# Study Guide: A Minibinder Against a Clostridial L7Ae-Family Protein

The target is a ribosomal L7Ae/L30e/S12e/Gadd45 family protein from Clostridia, and the binder is a minibinder of 93 residues. Every structure and every outcome below is computed, not measured in a laboratory, so whether any of these designs really binds is unknown.

Target sequence: MNEETRTLLGFAAKSGNLVSGDNTCRAHLKSIKLVILSKDCSNETAGYFKKQFGNRCYQTGDRYELGIAIGKSPRTVIGIKDSQFARSIEKSMIGSMDEK

Starting design: QQTIKFSANSTLSSVLKKGREAMRKYGLTWEDISFSYRSKSGKLVPLSDKQFSKAFLSYMDVKLNSEGESKSEIERKANKAFIDYLEGVAASQ

Predicted complex (target, then binder):
Amino acid sequence: MNEETRTLLGFAAKSGNLVSGDNTCRAHLKSIKLVILSKDCSNETAGYFKKQFGNRCYQTGDRYELGIAIGKSPRTVIGIKDSQFARSIEKSMIGSMDEK
Amino acid sequence: QQTIKFSANSTLSSVLKKGREAMRKYGLTWEDISFSYRSKSGKLVPLSDKQFSKAFLSYMDVKLNSEGESKSEIERKANKAFIDYLEGVAASQ
Repeated sequence: MNEETRTLLGFAAKSGNLVSGDNTCRAHLKSIKLVILSKDCSNETAGYFKKQFGNRCYQTGDRYELGIAIGKSPRTVIGIKDSQFARSIEKSMIGSMDEK
Repeated sequence: QQTIKFSANSTLSSVLKKGREAMRKYGLTWEDISFSYRSKSGKLVPLSDKQFSKAFLSYMDVKLNSEGESKSEIERKANKAFIDYLEGVAASQ
């Protein structure tokens, strides 16, 4: 996970512009503009969110990296609620070989 | 918790660098970082998380929407948008 993505996730979290956790994100699908999955999430989790979000679903880092970035315990799923943050985070990952 | 003070002469890159240095030194996350902006008039304005985030997003908006410009010109415009937003916050005090 690159430094720009880590920083954007941190600010989205502290400004109230994301939700996190597999169950929480499933309960808030309509408010989520972009999904970030850890590379170590289960195949079931990845399949579910990729089906729901298609090209608005990315994989990066591991659950510990995602948790640290947002100031929380390990997370396999993050849902970005704000469109400006979502666009910025998505662009930060375009150069990653691990996106999608 | 750490407070990063910065001014109208700062760039977003320099402000974020100071934040990362503080996080590295003290084992913190962005949740533990606060920002205060010294306006062009000299007023020191503590920023809420939403105020700083909006200034940050103003910077990003310029970068993401820029076409056909050099990297240095895009950065100058993006930093201007960042500071202009913060000057608006300071003026509303």

The starting design sits on a patch of the target built mostly from helices, and it touches that patch with two helices, a loop and a strand. The target's Phe11 is the hub. Around it gather the binder's Leu16 from helix 1, Trp30 from the loop, Phe35 from strand 2, and Phe52 and Phe56 from helix 2. Further along helix 2, Ser53 and Leu57 meet the target's Phe85, while Met60 and Leu64 reach its Ser88. Charge pairs frame the site: the binder's Arg20 with the target's Glu3, and the binder's Asp49 with the target's Lys14. In each round, mutations are tried on the working design, which is the best design so far.

1. Q: Does the variant with Trp30 to Tyr and Asp61 to Ser outperform the working design at binding?
A: No, it is predicted to underperform by a wide margin, and the working design stays as it is. Trp30, in the loop, lies against the target's Thr7, Gly10, Phe11 and Lys14. Tyr30 keeps only Gly10 and Phe11, though its backbone now hydrogen-bonds to the target's Lys14. Residue 61, on helix 2, has no steady contact before or after. Elsewhere the binder's Arg20 loses its hold on the target's Glu3 and Thr7. A likely reason is that the smaller Tyr ring covers less of the target, but the two mutations are not tested apart.

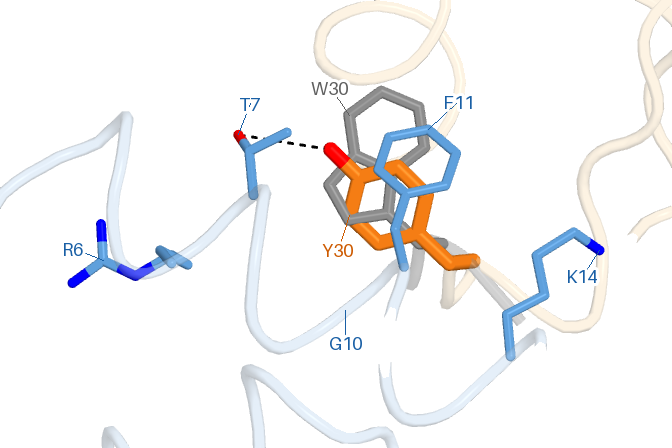
Close-up of Trp30 to Tyr, old side chain gray and new one orange, with the target's Arg6, Thr7, Gly10, Phe11 and Lys14 in blue. Here and below, any dashes link polar atoms that lie close in one sampled model; the text goes by what most predictions agree on, which may be fewer bonds.

2. Q: Would Phe52 to Trp together with Ser53 to Trp disrupt binding to the target?
A: Yes, binding is predicted to be badly disrupted, so neither mutation is kept. These neighbours sit on helix 2, where Phe52 rests on the target's Phe11 and Ser53 on its Phe85. Both Trp side chains keep those same partners. The losses come elsewhere: the binder's Arg20 gives up its hydrogen bond to the target's Thr7, Thr29 leaves Gly71, and Trp30 leaves Lys14. Perhaps two bulky rings side by side are too large for this close-fitting stretch and push the rest of the binder out of place.

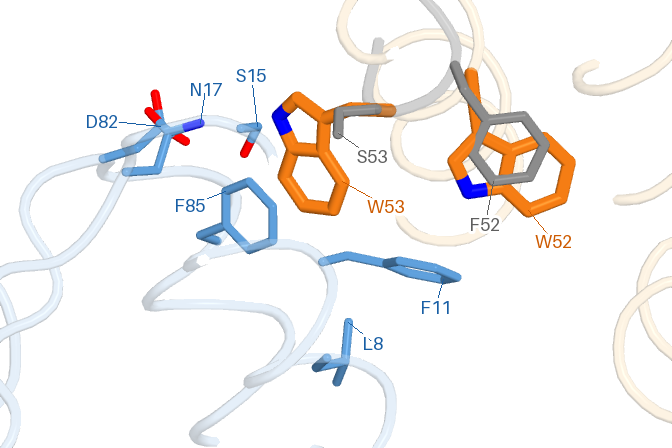
Close-up of Ser53 to Trp and Phe52 to Trp, with the target's Leu8, Phe11, Ser15, Asn17, Asp82 and Phe85.

3. Q: Suppose someone swapped in Lys54 to Glu and Asp61 to Glu. Would that be an upgrade for binding?
A: No, a downgrade is predicted, and the working design is unchanged. Both positions are on helix 2. Lys54 has only a marginal contact with the target's Gln84, and Glu54 has no steady one. Glu61 gains something Asp61 lacks here, a salt bridge with the target's Arg87. Meanwhile the binder's Arg20 loses its hydrogen bond to the target's Thr7, and Trp30 loses Lys14. The new charge pair evidently does not make up for the rest, though the contacts do not show which mutation does the harm.

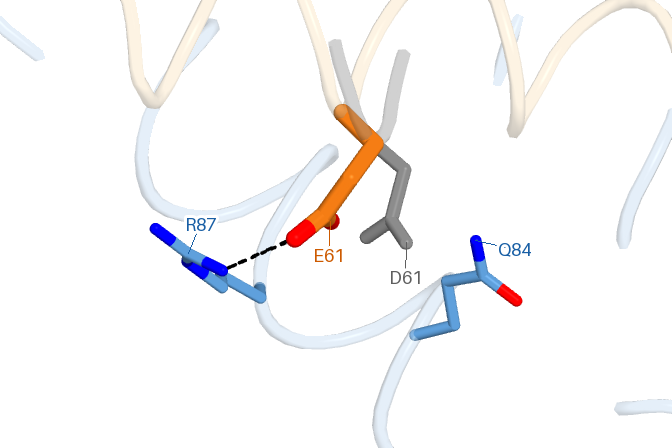
Close-up of Asp61 to Glu, with the target's Gln84 and Arg87.

4. Q: What's the verdict on Glu31 to Met with Lys63 to Arg?
A: Favourable: binding is predicted to improve, and both mutations are carried forward. In the loop, Glu31 only grazes the target's Lys14 and Gly71, while Met31 settles against Ala13 and Lys14. On helix 2, Lys63 sits at the edge of the target's Lys91, a residue of like charge, whereas Arg63 forms a salt bridge with the target's Glu4. The gain comes even though the binder's Arg20 loses its hydrogen bond to Thr7 and Trp30 its contact with Lys14. Added nonpolar contact and a matched charge are both plausible reasons, and nothing here separates them.

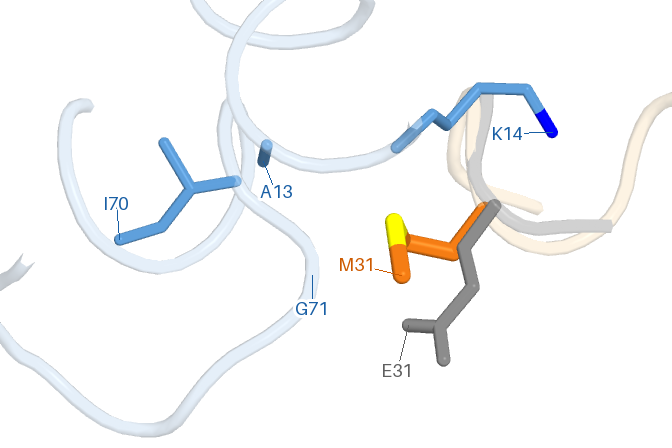
Close-up of Glu31 to Met, with the target's Ala13, Lys14, Ile70 and Gly71.

5. Q: In what direction, if any, would Leu16 to Gly plus Ser53 to Met move binding to the target?
A: Downward, and a long way, according to the prediction; the working design stands. On helix 1, Leu16 packs against the target's Thr7 and Phe11, but Gly16 has no side chain and is left with a faint touch on Phe11. On helix 2, Met53 still meets the target's Phe85, as Ser53 does. The whole binder shifts on the target. Its Leu12 moves in against Thr7 and Phe11, but its Arg20 leaves Glu3 and ends up near Arg6, a like charge. Losing the Leu side chain beside the hub probably matters, though Met53 may share the blame.

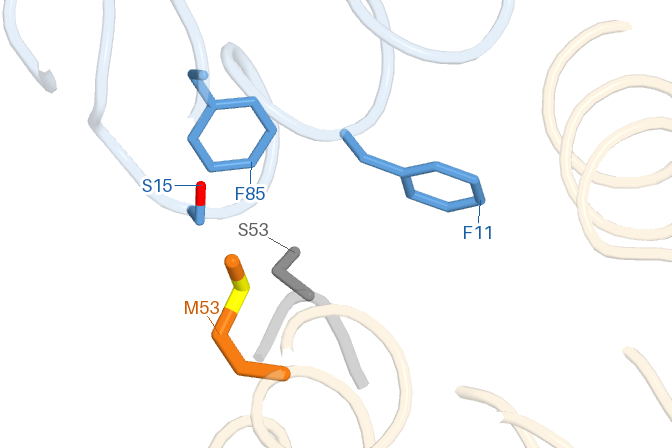
Close-up of Ser53 to Met, with the target's Phe11, Ser15 and Phe85.

6. Q: Does the Thr29 to Gln, Leu57 to Ser variant outperform the working design at binding?
A: No, it is expected to underperform heavily, and it is set aside. Thr29, in the loop, touches the target's Gly71, while Gln29 touches Ile68 instead. Leu57, on helix 2, packs against the target's Gln84 and Phe85. Ser57 gives up that packing for hydrogen bonds to Gln84, from its side chain and its backbone. A small polar residue is probably a poor replacement for Leu beside an aromatic ring, but the loop mutation could contribute too.

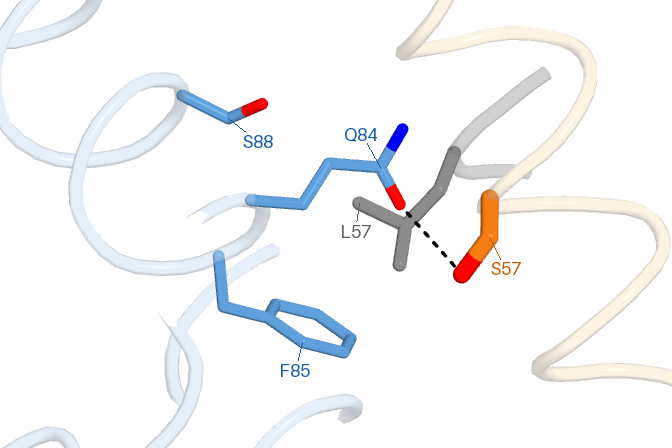
Close-up of Leu57 to Ser, with the target's Gln84, Phe85 and Ser88.

7. Q: Would Asp49 to Trp and Leu57 to His disrupt binding to the target?
A: Yes, severe disruption is predicted, and the working design remains. Both residues are on helix 2. Asp49 holds the target's Lys14 through a salt bridge, and Leu57 packs on Gln84 and Phe85. For the variant, the modelling does not settle on a trustworthy placement, so no new contacts can be described. What can be said is that Trp49 cannot offer Lys14 a negative charge, and that may be part of the trouble.

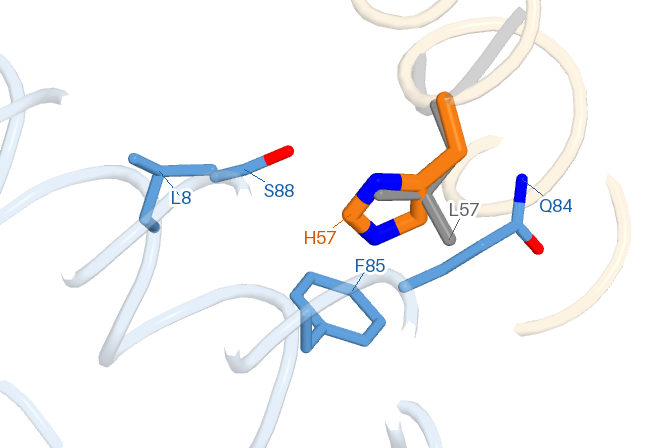
Close-up of Leu57 to His, laid onto the earlier design's pose, with the target's Leu8, Gln84, Phe85 and Ser88.

8. Q: Suppose someone swapped in Ser53 to Ala. Would that be an upgrade for binding?
A: Yes, an upgrade is predicted, and Ala53 joins the working design. The position faces the target's Phe85 from helix 2, and both Ser53 and Ala53 pack against that ring. This mutation is made alone, so the predicted gain belongs to it. The likely reason is that Ala is as compact as Ser but lacks the polar hydroxyl, which suits a spot beside an aromatic ring.

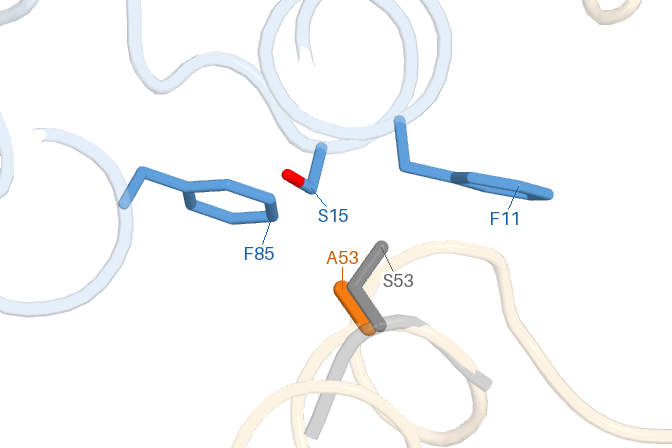
Close-up of Ser53 to Ala, with the target's Phe11, Ser15 and Phe85.

9. Q: What's the verdict on Lys50 to Glu with Leu64 to Met?
A: Neutral. Predicted binding is about the same, and the working design keeps Lys50 and Leu64. On helix 2, the side chain of Lys50 hydrogen-bonds to the backbone of the target's Ser15, and Glu50 merely brushes that residue. Met64 packs on the target's Arg87, Ser88 and Lys91, just as Leu64 does. One nonpolar side chain standing in for another of similar size fits a tie at position 64. Why losing the Lys50 bond shows no cost is not explained by the contacts.

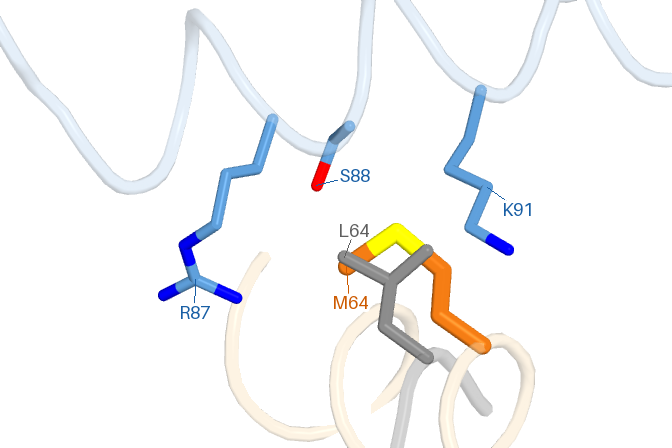
Close-up of Leu64 to Met, with the target's Arg87, Ser88 and Lys91.

10. Q: In what direction, if any, would Lys17 to Arg move binding to the target?
A: No direction; it is predicted to stay put, and Lys17 is retained. The residue is on helix 1, with no steady contact to the target as either Lys or Arg. The mutation also keeps the positive charge, so there is little reason to expect a change.

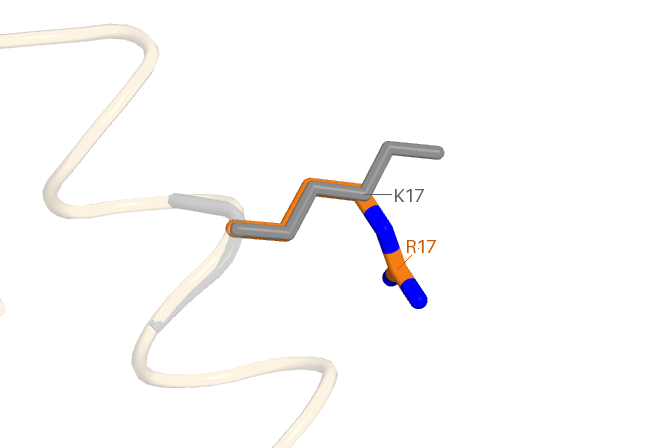
Close-up of Lys17 to Arg, with no target residue near enough to be drawn.

11. Q: Does the variant carrying Leu16 to Met and Arg20 to Asp outperform the working design at binding?
A: No, it is predicted to underperform, and the working design is kept. Both residues are on helix 1. Leu16 touches the target's Thr7 and Phe11, and Met16 keeps only Phe11. Arg20 lies against the target's Glu3, whereas Asp20 puts a second negative charge near it. The binder's Trp30 gains a hydrogen bond to Thr7 but loses Gly10. Repulsion between Asp20 and Glu3 is a sensible suspect, though the pair is not separated.

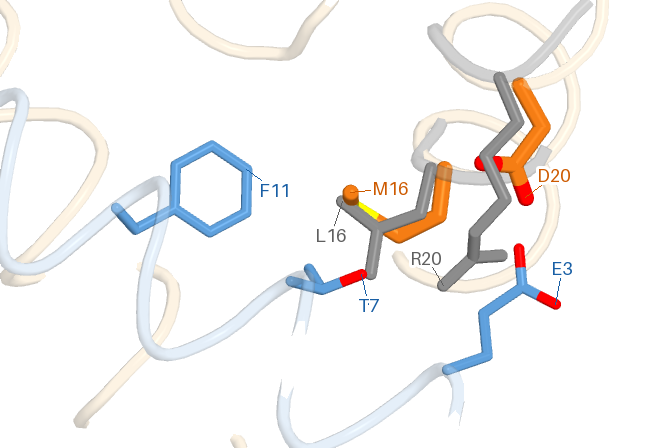
Close-up of Leu16 to Met and Arg20 to Asp, with the target's Glu3, Thr7 and Phe11.

12. Q: Would Met31 to Leu and Asp61 to Glu disrupt binding to the target?
A: No, binding looks undisturbed in the prediction, and the working design keeps Met31 and Asp61. In the loop, Met31 packs on the target's Ala13 and Lys14, while Leu31 packs on Lys14, Ile70 and Gly71. On helix 2, Asp61 now hydrogen-bonds to the target's Gln84, and Glu61 forms a salt bridge with Arg87 instead. Each position trades one reasonable set of contacts for another, which fits a tie.

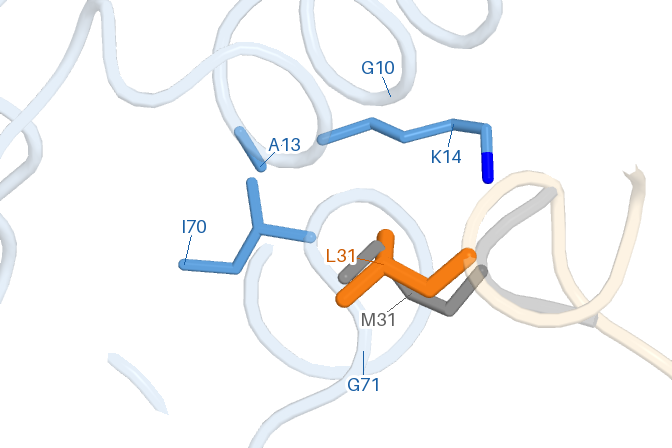
Close-up of Met31 to Leu, with the target's Gly10, Ala13, Lys14, Ile70 and Gly71.

13. Q: Suppose someone swapped in Asn9 to Asp and Arg20 to Ile. Would that be an upgrade for binding?
A: No, a downgrade is predicted, and neither mutation is adopted. Residue 9 is in a loop with no steady contact to the target either way. On helix 1, both Arg20 and Ile20 pack on the target's Glu3, but Ile brings no positive charge to that acidic residue. That missing charge is the likelier cause, although Asn9 to Asp cannot be ruled out.

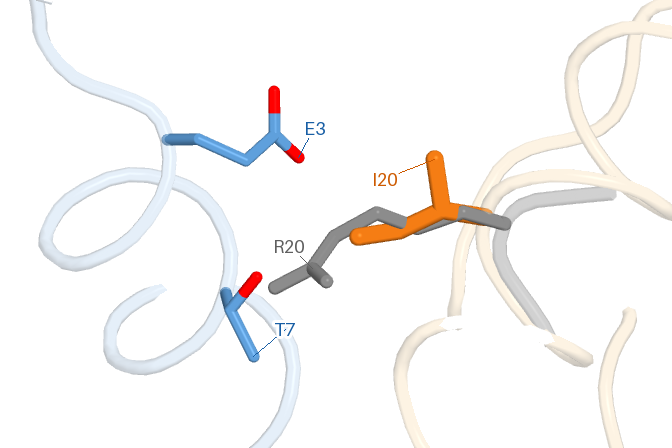
Close-up of Arg20 to Ile, with the target's Glu3 and Thr7.

14. Q: What's the verdict on Leu57 to Gln?
A: Unfavourable, with weaker binding predicted, so Leu57 stays. This mutation is tested alone. On helix 2, Gln57 still packs on the target's Gln84 and Phe85 and adds hydrogen bonds to Asp82 and Gln84. Around it, though, the binder's Lys50 loses its bond to the backbone of Ser15, Ala53 leaves Phe85, and Leu64 leaves Ser88, while Met60 gains Phe85. Extra hydrogen bonds probably do not repay placing a polar group where a nonpolar one suits the aromatic ring.

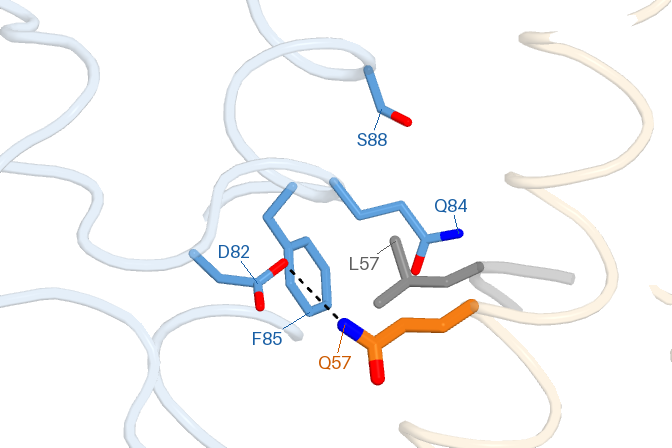
Close-up of Leu57 to Gln, with the target's Asp82, Gln84, Phe85 and Ser88.

15. Q: In what direction, if any, would Glu21 to Asp move binding to the target?
A: No direction; predicted binding holds steady, and Glu21 is kept. This helix 1 residue has no steady contact with the target in either form. The charge is also unchanged, so a tie is unsurprising.

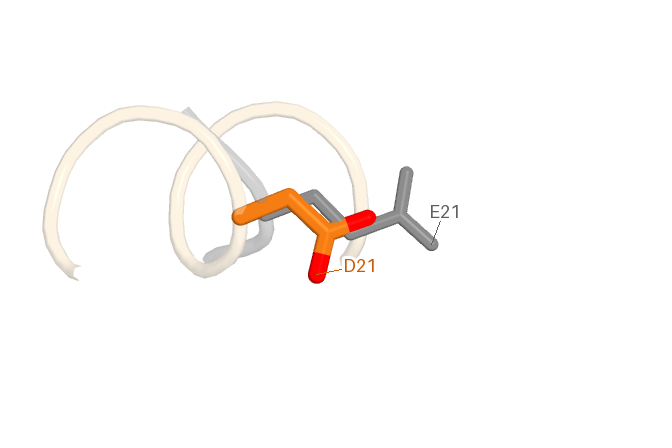
Close-up of Glu21 to Asp, with no target residue near enough to be drawn.

16. Q: Does the Phe56 to Leu, Leu64 to Glu variant outperform the working design at binding?
A: Yes, it is predicted to outperform, and both mutations enter the working design. On helix 2, Phe56 packs on the target's Thr7, Leu8 and Phe11, and Leu56 keeps only Phe11, while the binder's Met60 picks up Leu8. Glu64 forms a salt bridge with the target's Arg87, hydrogen-bonds to Ser88 and still packs on Ser88 and Lys91. A negative charge suits this basic corner, which may explain the gain, but the share owed to Leu56 is unknown.

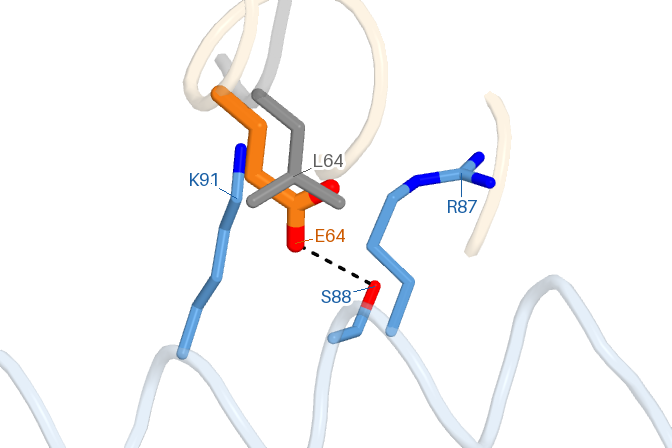
Close-up of Leu64 to Glu, with the target's Arg87, Ser88 and Lys91.

17. Q: Would Phe35 to Val and Phe52 to Tyr disrupt binding to the target?
A: Yes, binding is predicted to be badly disrupted, and the working design stands. On strand 2, Phe35 packs on the target's Phe11, but the smaller Val35 has no steady contact. On helix 2, Tyr52 still packs on Phe11, as Phe52 does. The binder's Asp61 also loses its salt bridge with the target's Arg87. Losing an aromatic side chain from the hub is the plainest explanation, with the effect of Tyr52 left open.

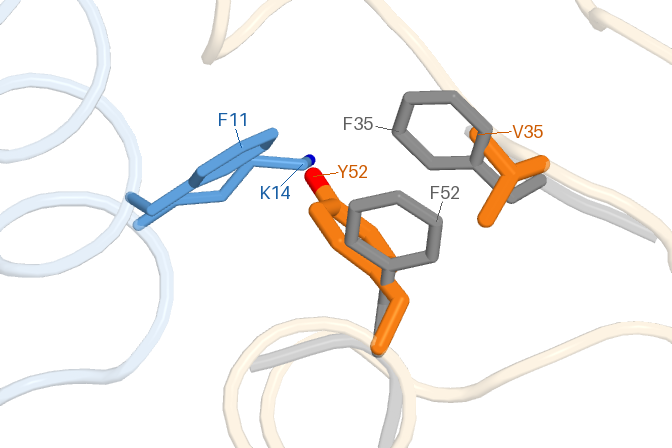
Close-up of Phe52 to Tyr and Phe35 to Val, with the target's Phe11 and Lys14.

The best design overall is therefore the one from round 16, carrying Glu31 to Met, Lys63 to Arg, Ser53 to Ala, Phe56 to Leu and Leu64 to Glu. It is predicted to bind far better than the starting design.

Final design: QQTIKFSANSTLSSVLKKGREAMRKYGLTWMDISFSYRSKSGKLVPLSDKQFAKALLSYMDVRENSEGESKSEIERKANKAFIDYLEGVAASQ

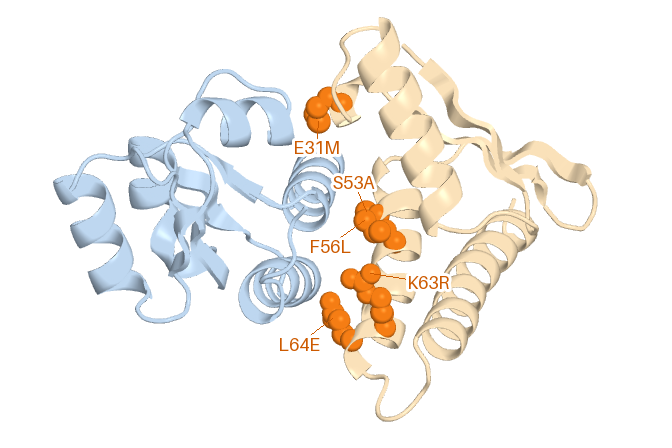
The whole final complex, target pale blue and binder pale orange, with the side chains that differ from the start shown as orange spheres.

What does this target want from a binder? The predictions favor a nonpolar cluster around the target's Phe11, with Leu16, Trp30, Phe35 and Phe52 in place. Every change tried at those four positions scores worse, though always alongside another mutation. Position 56 also faces this hub and tolerates Leu.

Beside the target's Phe85, the predictions favor a small nonpolar residue at 53, where Ala alone improves on Ser, and Leu at 57. Ser, His and Gln at 57 all do worse, and Gln does so on its own.

At the rim, charge should be matched. Arg20 suits the target's Glu3, Arg63 its Glu4, and Asp49 its Lys14. Glu64 suits Arg87 and Lys91, and an acidic residue at 61 can also reach Arg87. Most of these come from paired mutations, so they are leanings, not proofs. In the loop, a nonpolar Met or Leu at 31 looks suitable.

What to avoid is shrinking side chains at the hub, crowding 52 and 53 with large rings, placing polar groups at 57, and setting like charges together. Conservative changes at 17 and 21, away from the target, are predicted to matter little.